Engineer: Which surface does this nanobody cover on the putative auto-transporter adhesin head GIN domain-containing protein?

The target: MLRNFARALAGVAVMGLATSLAGCDGGNISFNGKKGVPLADLDLSGAAPTGIALLGPDNVRITRGDKLAITVEGEGADKLRFALSEGQLGITREDWKLGQSTRAATVNVTLPALSEVVLAGSGNLTTDQLGGSDAKITVAGSGVVEARAIDAQKLGIDVVGSGKLRAAGKARELKMTVAGSGDAEMDGLTVDDVKVDVAGSGNARFASIGHVNANIMGSGEVRVFGRATCKVSAMGSGKLVCENGVTPNSDKDTAGAADASEDADGQ

The starting binder: QLQLVESGGGLVQAGGSLRLSCTASGSVDNMGWFRQGPGKEREFVAYIIIRYPSIYYADSVKGRFTISRDNAKNTLYLQMNSLKSEDTAVYYCAAKNNREDGPLVWGKGTRVTVSS

A model of the two together, with the target as the first chain:
Amino acid sequence: MLRNFARALAGVAVMGLATSLAGCDGGNISFNGKKGVPLADLDLSGAAPTGIALLGPDNVRITRGDKLAITVEGEGADKLRFALSEGQLGITREDWKLGQSTRAATVNVTLPALSEVVLAGSGNLTTDQLGGSDAKITVAGSGVVEARAIDAQKLGIDVVGSGKLRAAGKARELKMTVAGSGDAEMDGLTVDDVKVDVAGSGNARFASIGHVNANIMGSGEVRVFGRATCKVSAMGSGKLVCENGVTPNSDKDTAGAADASEDADGQ
Amino acid sequence: QLQLVESGGGLVQAGGSLRLSCTASGSVDNMGWFRQGPGKEREFVAYIIIRYPSIYYADSVKGRFTISRDNAKNTLYLQMNSLKSEDTAVYYCAAKNNREDGPLVWGKGTRVTVSS
Repeated sequence: MLRNFARALAGVAVMGLATSLAGCDGGNISFNGKKGVPLADLDLSGAAPTGIALLGPDNVRITRGDKLAITVEGEGADKLRFALSEGQLGITREDWKLGQSTRAATVNVTLPALSEVVLAGSGNLTTDQLGGSDAKITVAGSGVVEARAIDAQKLGIDVVGSGKLRAAGKARELKMTVAGSGDAEMDGLTVDDVKVDVAGSGNARFASIGHVNANIMGSGEVRVFGRATCKVSAMGSGKLVCENGVTPNSDKDTAGAADASEDADGQ
Repeated sequence: QLQLVESGGGLVQAGGSLRLSCTASGSVDNMGWFRQGPGKEREFVAYIIIRYPSIYYADSVKGRFTISRDNAKNTLYLQMNSLKSEDTAVYYCAAKNNREDGPLVWGKGTRVTVSS
């Protein structure tokens, strides 16, 4: 229905100075210094974006397809605002404020390739693709991202706050931060080499047969499926659990290597 | 090496206000504030993804706390209003530079005590 490839002005001179503005609350976020517009006013000329940012409480469903297509549905869809700049599609909600209702809308996005997703807020984002030489997932807040078919060389993951990431697929390198109480549930993600930082009580799970290096501050747990070589630096009661055991990275690690077998003999 | 220096902590009465600062020694892509109250785990307070920008707050501080950034000074601020006793904590700045390998960088923290 909406194959709107409207002629557009390219905003090519956009500077990266937007962060000098006063911070916005969730309902008034400016995207790259541009205020979002209703879908009907969105300039769709030019190349399809390779990144999507959901800033608020709504739902985004991303599917692979030949061309950029955007449709909206659900109560409150008229409050959605869109900005397209520097290869990123930003999606937000006009006048969203703390404690506002659960009348979330759904945005369906089809595009050829996706290498970056950002969820900031309490919404939900699902994608059937994420890949390329440098892919990134950011979950900031309390929302949920589900990425079903990752195929990347380098994958960066940030989970900050209390949200959740579910992911599956493959990557050669993973660099991940879990800061706060959120979780990265990625049992079906197979990675060659991993650097993971956990600060707080959040958890991460993934598969690897390569090298895993974890830095854990607090009580969070990192669990690795597969026969990876694992090293940990831990401060607090958190731990790295690996099938082949864990070697400390630092003299400060007083907990010693965790028993990677699921038996409890290491007690 | 990226370093973060917090300042602005202190003793304040409930209902009062306080402003924290965090200055980064080099380029950063993301910054945020975390806190650890007595006997508690470190918890998220506020975060900025500088590129967009995108700002997010924990539910417990929305409407009371505001972050802002001075790009020229590489400094992140946390304005804390309507302070409550449960806001008593050591407040930590955290930051990451996506171009460099390495862990999330933390400051040493600044103490905020809210008295009734």

Analyst: It covers a face of neighbouring strands and their adjoining loops. All structures and binding outcomes here are computed, and none is measured. Numbering runs sequentially along each chain, without an antibody scheme.

Engineer: In the binder's CDR2 and CDR3 loops, would histidine in place of Tyr52 with glycine in place of Asp101 mature affinity?

Analyst: No, predicted affinity erodes. Tyr52 rests against target Phe31 and Val118 and hydrogen-bonds to Gln88, while Asp101 only grazes target Lys175. Histidine may cover that hydrophobic patch less well, but the candidate has no reliable pose, and neither mutation can be blamed alone.

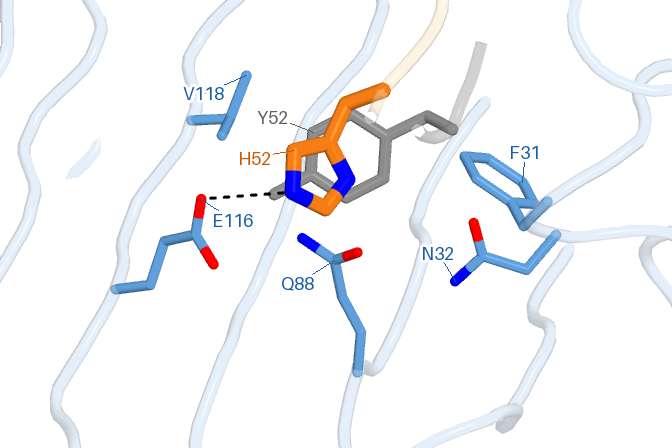
Histidine (orange) in place of Tyr52 (gray), with target Phe31, Gln88 and Val118 in blue. The close-ups each come from a single predicted structure, whose polar contacts are dashed; the text follows the consensus of the predictions, so the two can differ.

Engineer: Is tyrosine in place of Arg51, also in CDR2, worse for binding?

Analyst: Yes, it is predicted to be worse. Arg51 forms a salt bridge with target Glu116, which neutral tyrosine cannot do. With no dependable placement for this candidate, though, whether charge or fit is responsible stays unclear.

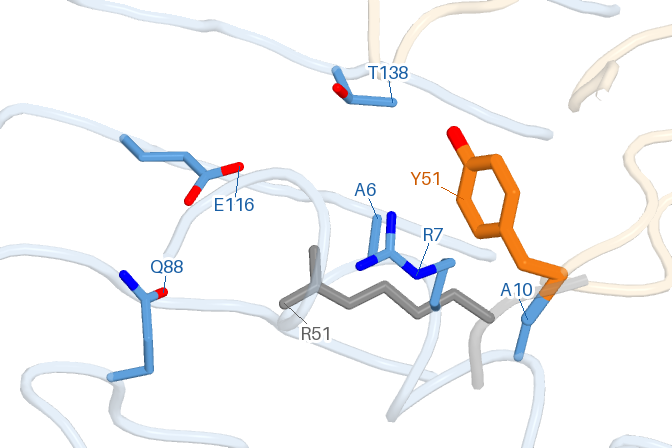
Tyrosine in place of Arg51, with target Gln88 and Glu116.

Engineer: Imagine valine in place of Ile49 in CDR2, plus phenylalanine in place of Asn98 in CDR3. How would affinity compare?

Analyst: It is expected to be lower. Ile49 brushes target Val118 and Thr138, and Asn98 lies against target Lys136. The new complex is too uncertain to explain the loss.

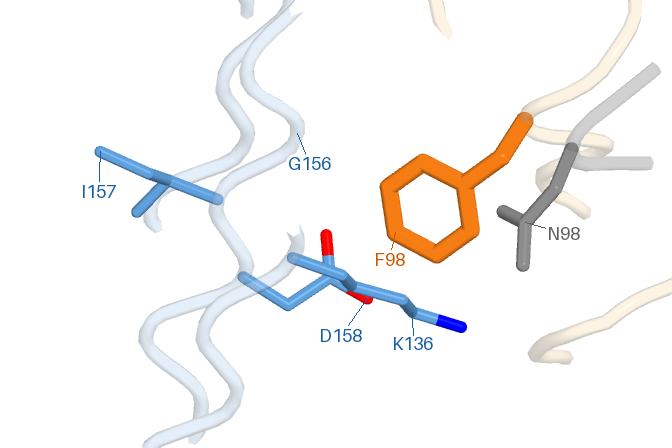
Phenylalanine in place of Asn98, with target Lys136 and Asp158.

Engineer: Is arginine in place of Pro103, in CDR3, worth it?

Analyst: Probably, yes. A large gain in binding is predicted. Proline hardly reaches target Asp197, whereas arginine forms a salt bridge with it, lies along target Lys195, and hydrogen-bonds to Asn213 and the Val196 backbone. Its long reach and multiple donors seem to suit this polar patch. The binder also shifts, bringing its Phe34 onto target Ala199 and its Phe44 onto target Gly180. This becomes the working design.

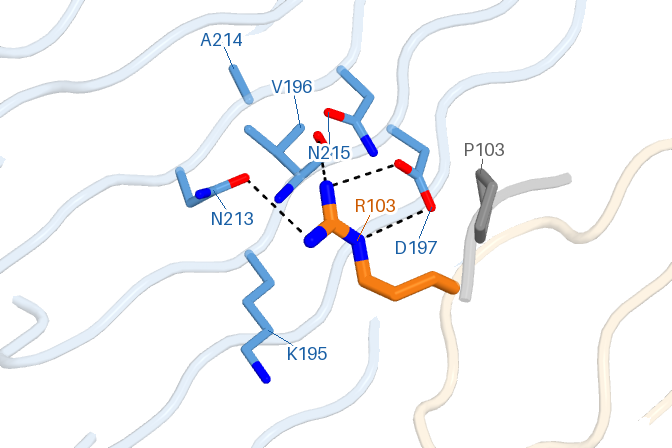
Arginine in place of Pro103, with target Lys195, Val196, Asp197 and Asn213.

Engineer: What is your verdict on asparagine in place of Lys96, early in CDR3?

Analyst: Unfavourable; modelled binding drops sharply. Despite the like charge of target Lys136 nearby, Lys96 makes a salt bridge to target Asp158 and a hydrogen bond to Thr177. Short, neutral asparagine scarcely reaches either partner, which probably explains the drop.

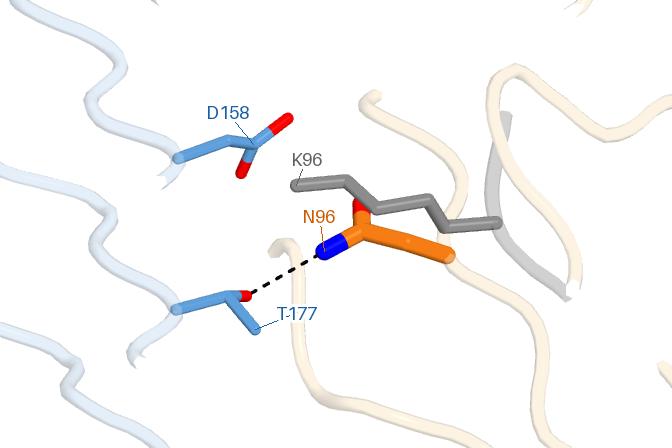
Asparagine in place of Lys96, with target Asp158 and Thr177.

Engineer: Would isoleucine in place of Ser54 and histidine in place of Ile55, both in CDR2, improve affinity?

Analyst: Yes, predicted affinity rises. Isoleucine settles against target Ala120, which serine only skims, while position 55 stays marginal. Binder Tyr56 moves off target Ala140 onto Val160 and Gly161, and binder Phe44 gains target Ala179. Better hydrophobic packing is plausible, though neither mutation is isolated. Both enter the working design.

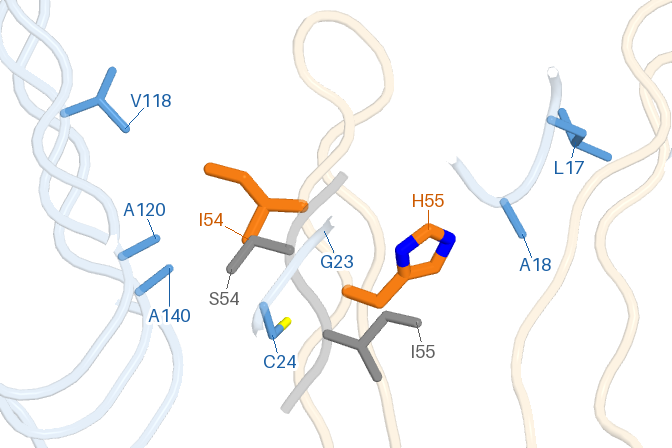
Isoleucine in place of Ser54 and histidine in place of Ile55, with target Leu17 and Ala120.

Engineer: Does a candidate with tyrosine in place of Asn98 bind worse than that working design?

Analyst: Yes, by prediction. Asn98 now only grazes target Lys136, while tyrosine leans on it and hydrogen-bonds to target Asp158. However, the binder shifts and its Arg103 loses the bond to the target's Val196 backbone. A bulky ring here may cost more elsewhere than it gains locally.

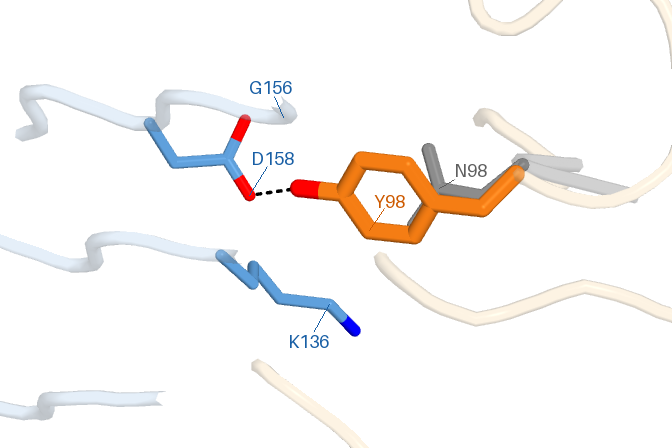
Tyrosine in place of Asn98, with target Lys136 and Asp158.

Engineer: Suppose the binder has isoleucine in place of Tyr47, just before CDR2, and glutamine in place of Arg103. How does affinity compare?

Analyst: Computed affinity is far lower. Either residue at 47 contacts target Val160, but glutamine loses arginine's salt bridge and hydrogen bonds. That looks the likelier cause, although the mutations come together.

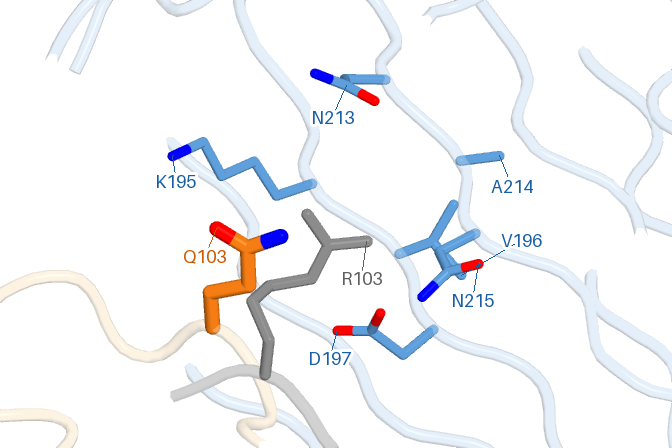
Glutamine in place of Arg103, with target Val196, Asp197 and Asn213.

Engineer: Is serine in place of Asn30, in CDR1, worthwhile?

Analyst: Not for binding; little change is expected. Asparagine's hydrogen bond to target Asp158 disappears and serine finds no lasting partner, so that bond appears dispensable. The working design stays as it is.

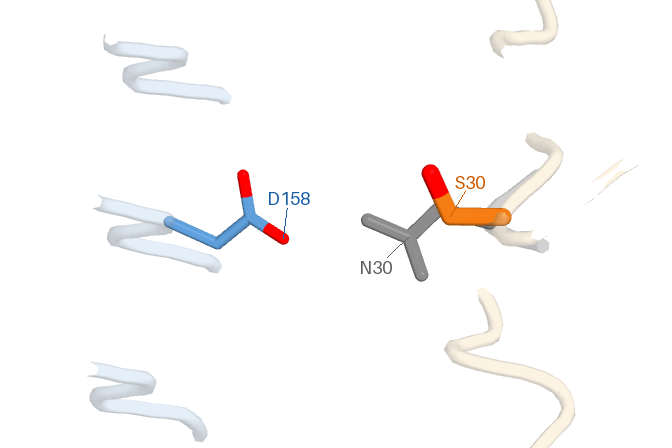
Serine in place of Asn30, with target Asp158.

Engineer: How do you judge phenylalanine in place of Tyr47 with lysine in place of Arg103?

Analyst: Unfavourable; predicted binding falls steeply. Phenylalanine keeps the contact with target Val160, but lysine only brushes target Asp197 and Asn215, without arginine's bonds. Positive charge alone seems insufficient, though losing the hydroxyl at 47 could contribute.

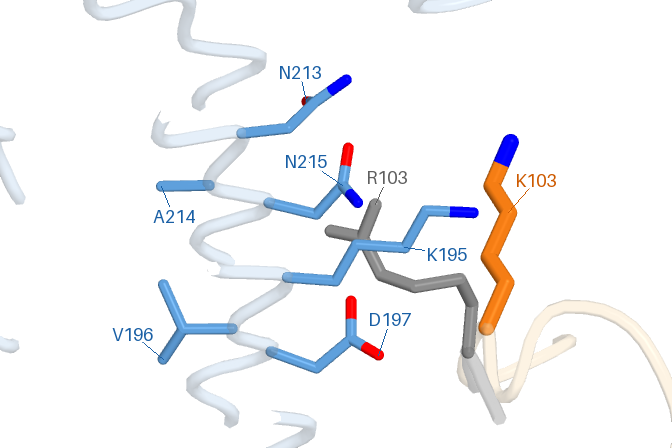
Lysine in place of Arg103, with target Asp197, Asn213 and Asn215.

Engineer: Would glycine in place of Pro53, in CDR2, count as affinity-maturing?

Analyst: No, modelled affinity stays about flat, and proline is kept. Proline glances off target Leu17, and glycine off target Gly16 and Leu21, so neither seems to contribute much.

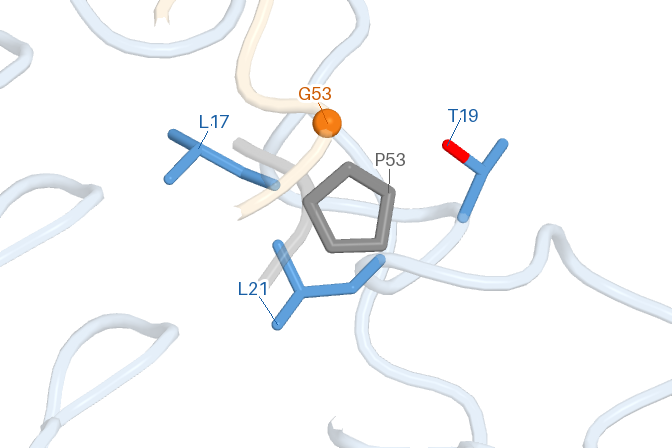
Glycine in place of Pro53, with target Leu17 and Leu21.

Engineer: Is histidine in place of Arg51, with valine in place of Ile54, worse than the working design?

Analyst: Yes, weaker binding is predicted. Histidine gives up the salt bridge to target Glu116 and holds no stable contact, while the smaller valine still meets target Ala120. Either mutation could contribute.

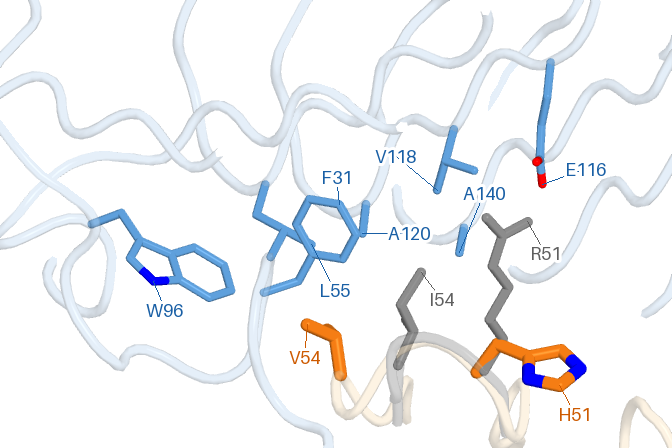
Histidine in place of Arg51 and valine in place of Ile54, with target Glu116 and Ala120.

Engineer: Picture just tyrosine in place of Lys96. Where does affinity land?

Analyst: Much lower, in the prediction. No trustworthy pose emerges, but tyrosine cannot reproduce lysine's salt bridge to target Asp158. As with asparagine, the missing charge is a likely reason.

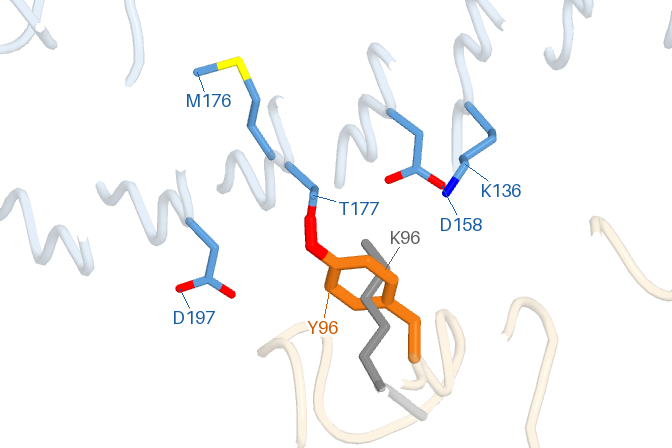
Tyrosine in place of Lys96, with target Asp158 and Thr177.

Engineer: What about histidine in place of Asn30 with valine in place of Tyr56, at CDR2's edge? Worth it?

Analyst: Probably, yes; predicted binding improves greatly. Histidine rests against target Asp158 instead of hydrogen-bonding to it, and binder Asn98 gains a bond to that aspartate. Valine keeps target Val160 and trades Gly141 and Gly161 for Ala140. A compact hydrophobic side chain may fit better there, but the credit cannot be divided. Both mutations join the working design.

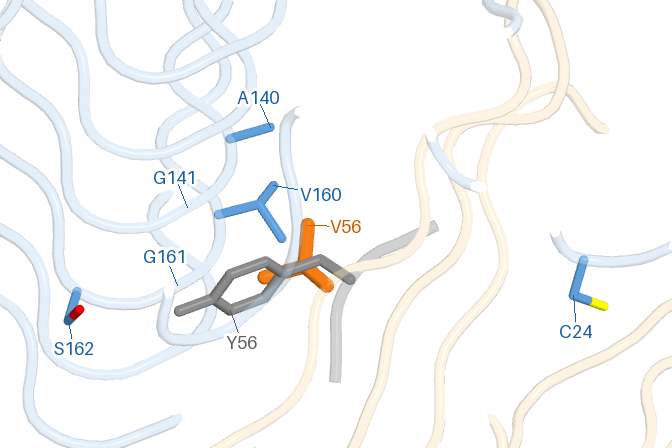
Valine in place of Tyr56, with target Ala140, Gly141, Val160 and Gly161.

Engineer: What verdict does tryptophan in place of Arg51 get?

Analyst: Neutral; computed binding is roughly unchanged, so arginine stays. Tryptophan loses the salt bridge to target Glu116 and a hydrogen bond to Gln88, and merely grazes target Asn32. The contacts don't explain this tolerance, but the bridge appears not to be essential.

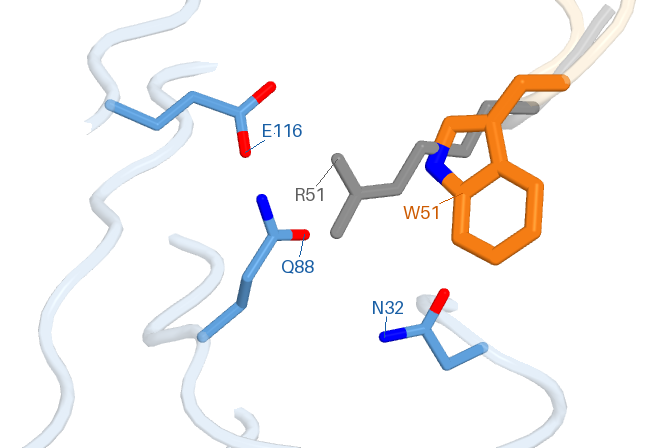
Tryptophan in place of Arg51, with target Asn32, Gln88 and Glu116.

Engineer: Which candidate ranks highest overall?

Analyst: The one carrying His30, Ile54, His55, Val56 and Arg103, predicted to bind far better than the start, with a confidently modelled interface.

Its sequence: QLQLVESGGGLVQAGGSLRLSCTASGSVDHMGWFRQGPGKEREFVAYIIIRYPIHVYADSVKGRFTISRDNAKNTLYLQMNSLKSEDTAVYYCAAKNNREDGRLVWGKGTRVTVSS

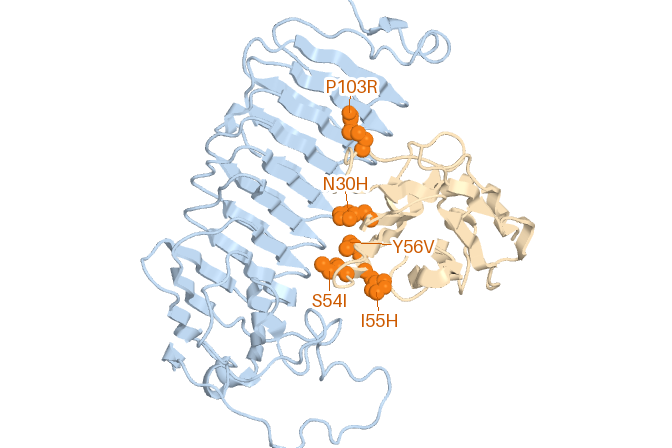
The final complex, with the target pale blue, the binder pale orange and side chains that differ from the start as orange spheres.

Engineer: So what does this target want from a binder?

Analyst: The predictions favor two positive anchors: Lys96 facing target Asp158, and Arg103 bonding to target Asp197, Asn213 and the Val196 backbone. They also favor hydrophobic cover. Binder Phe34, Phe44, Tyr47 and Trp106 lie over target Val160, Ala179, Ala199 and Met217, binder Tyr52 covers target Phe31 and Val118, and the branched Ile54 and Val56 meet the target around Ala120 and Ala140.

They disfavor neutral replacements at binder position 96, aromatic rings at 98 and, judging from paired mutations, lysine or glutamine at 103. Positions 30 and 53 look more forgiving, while 51 gives mixed results, leaving arginine a reasonable choice there.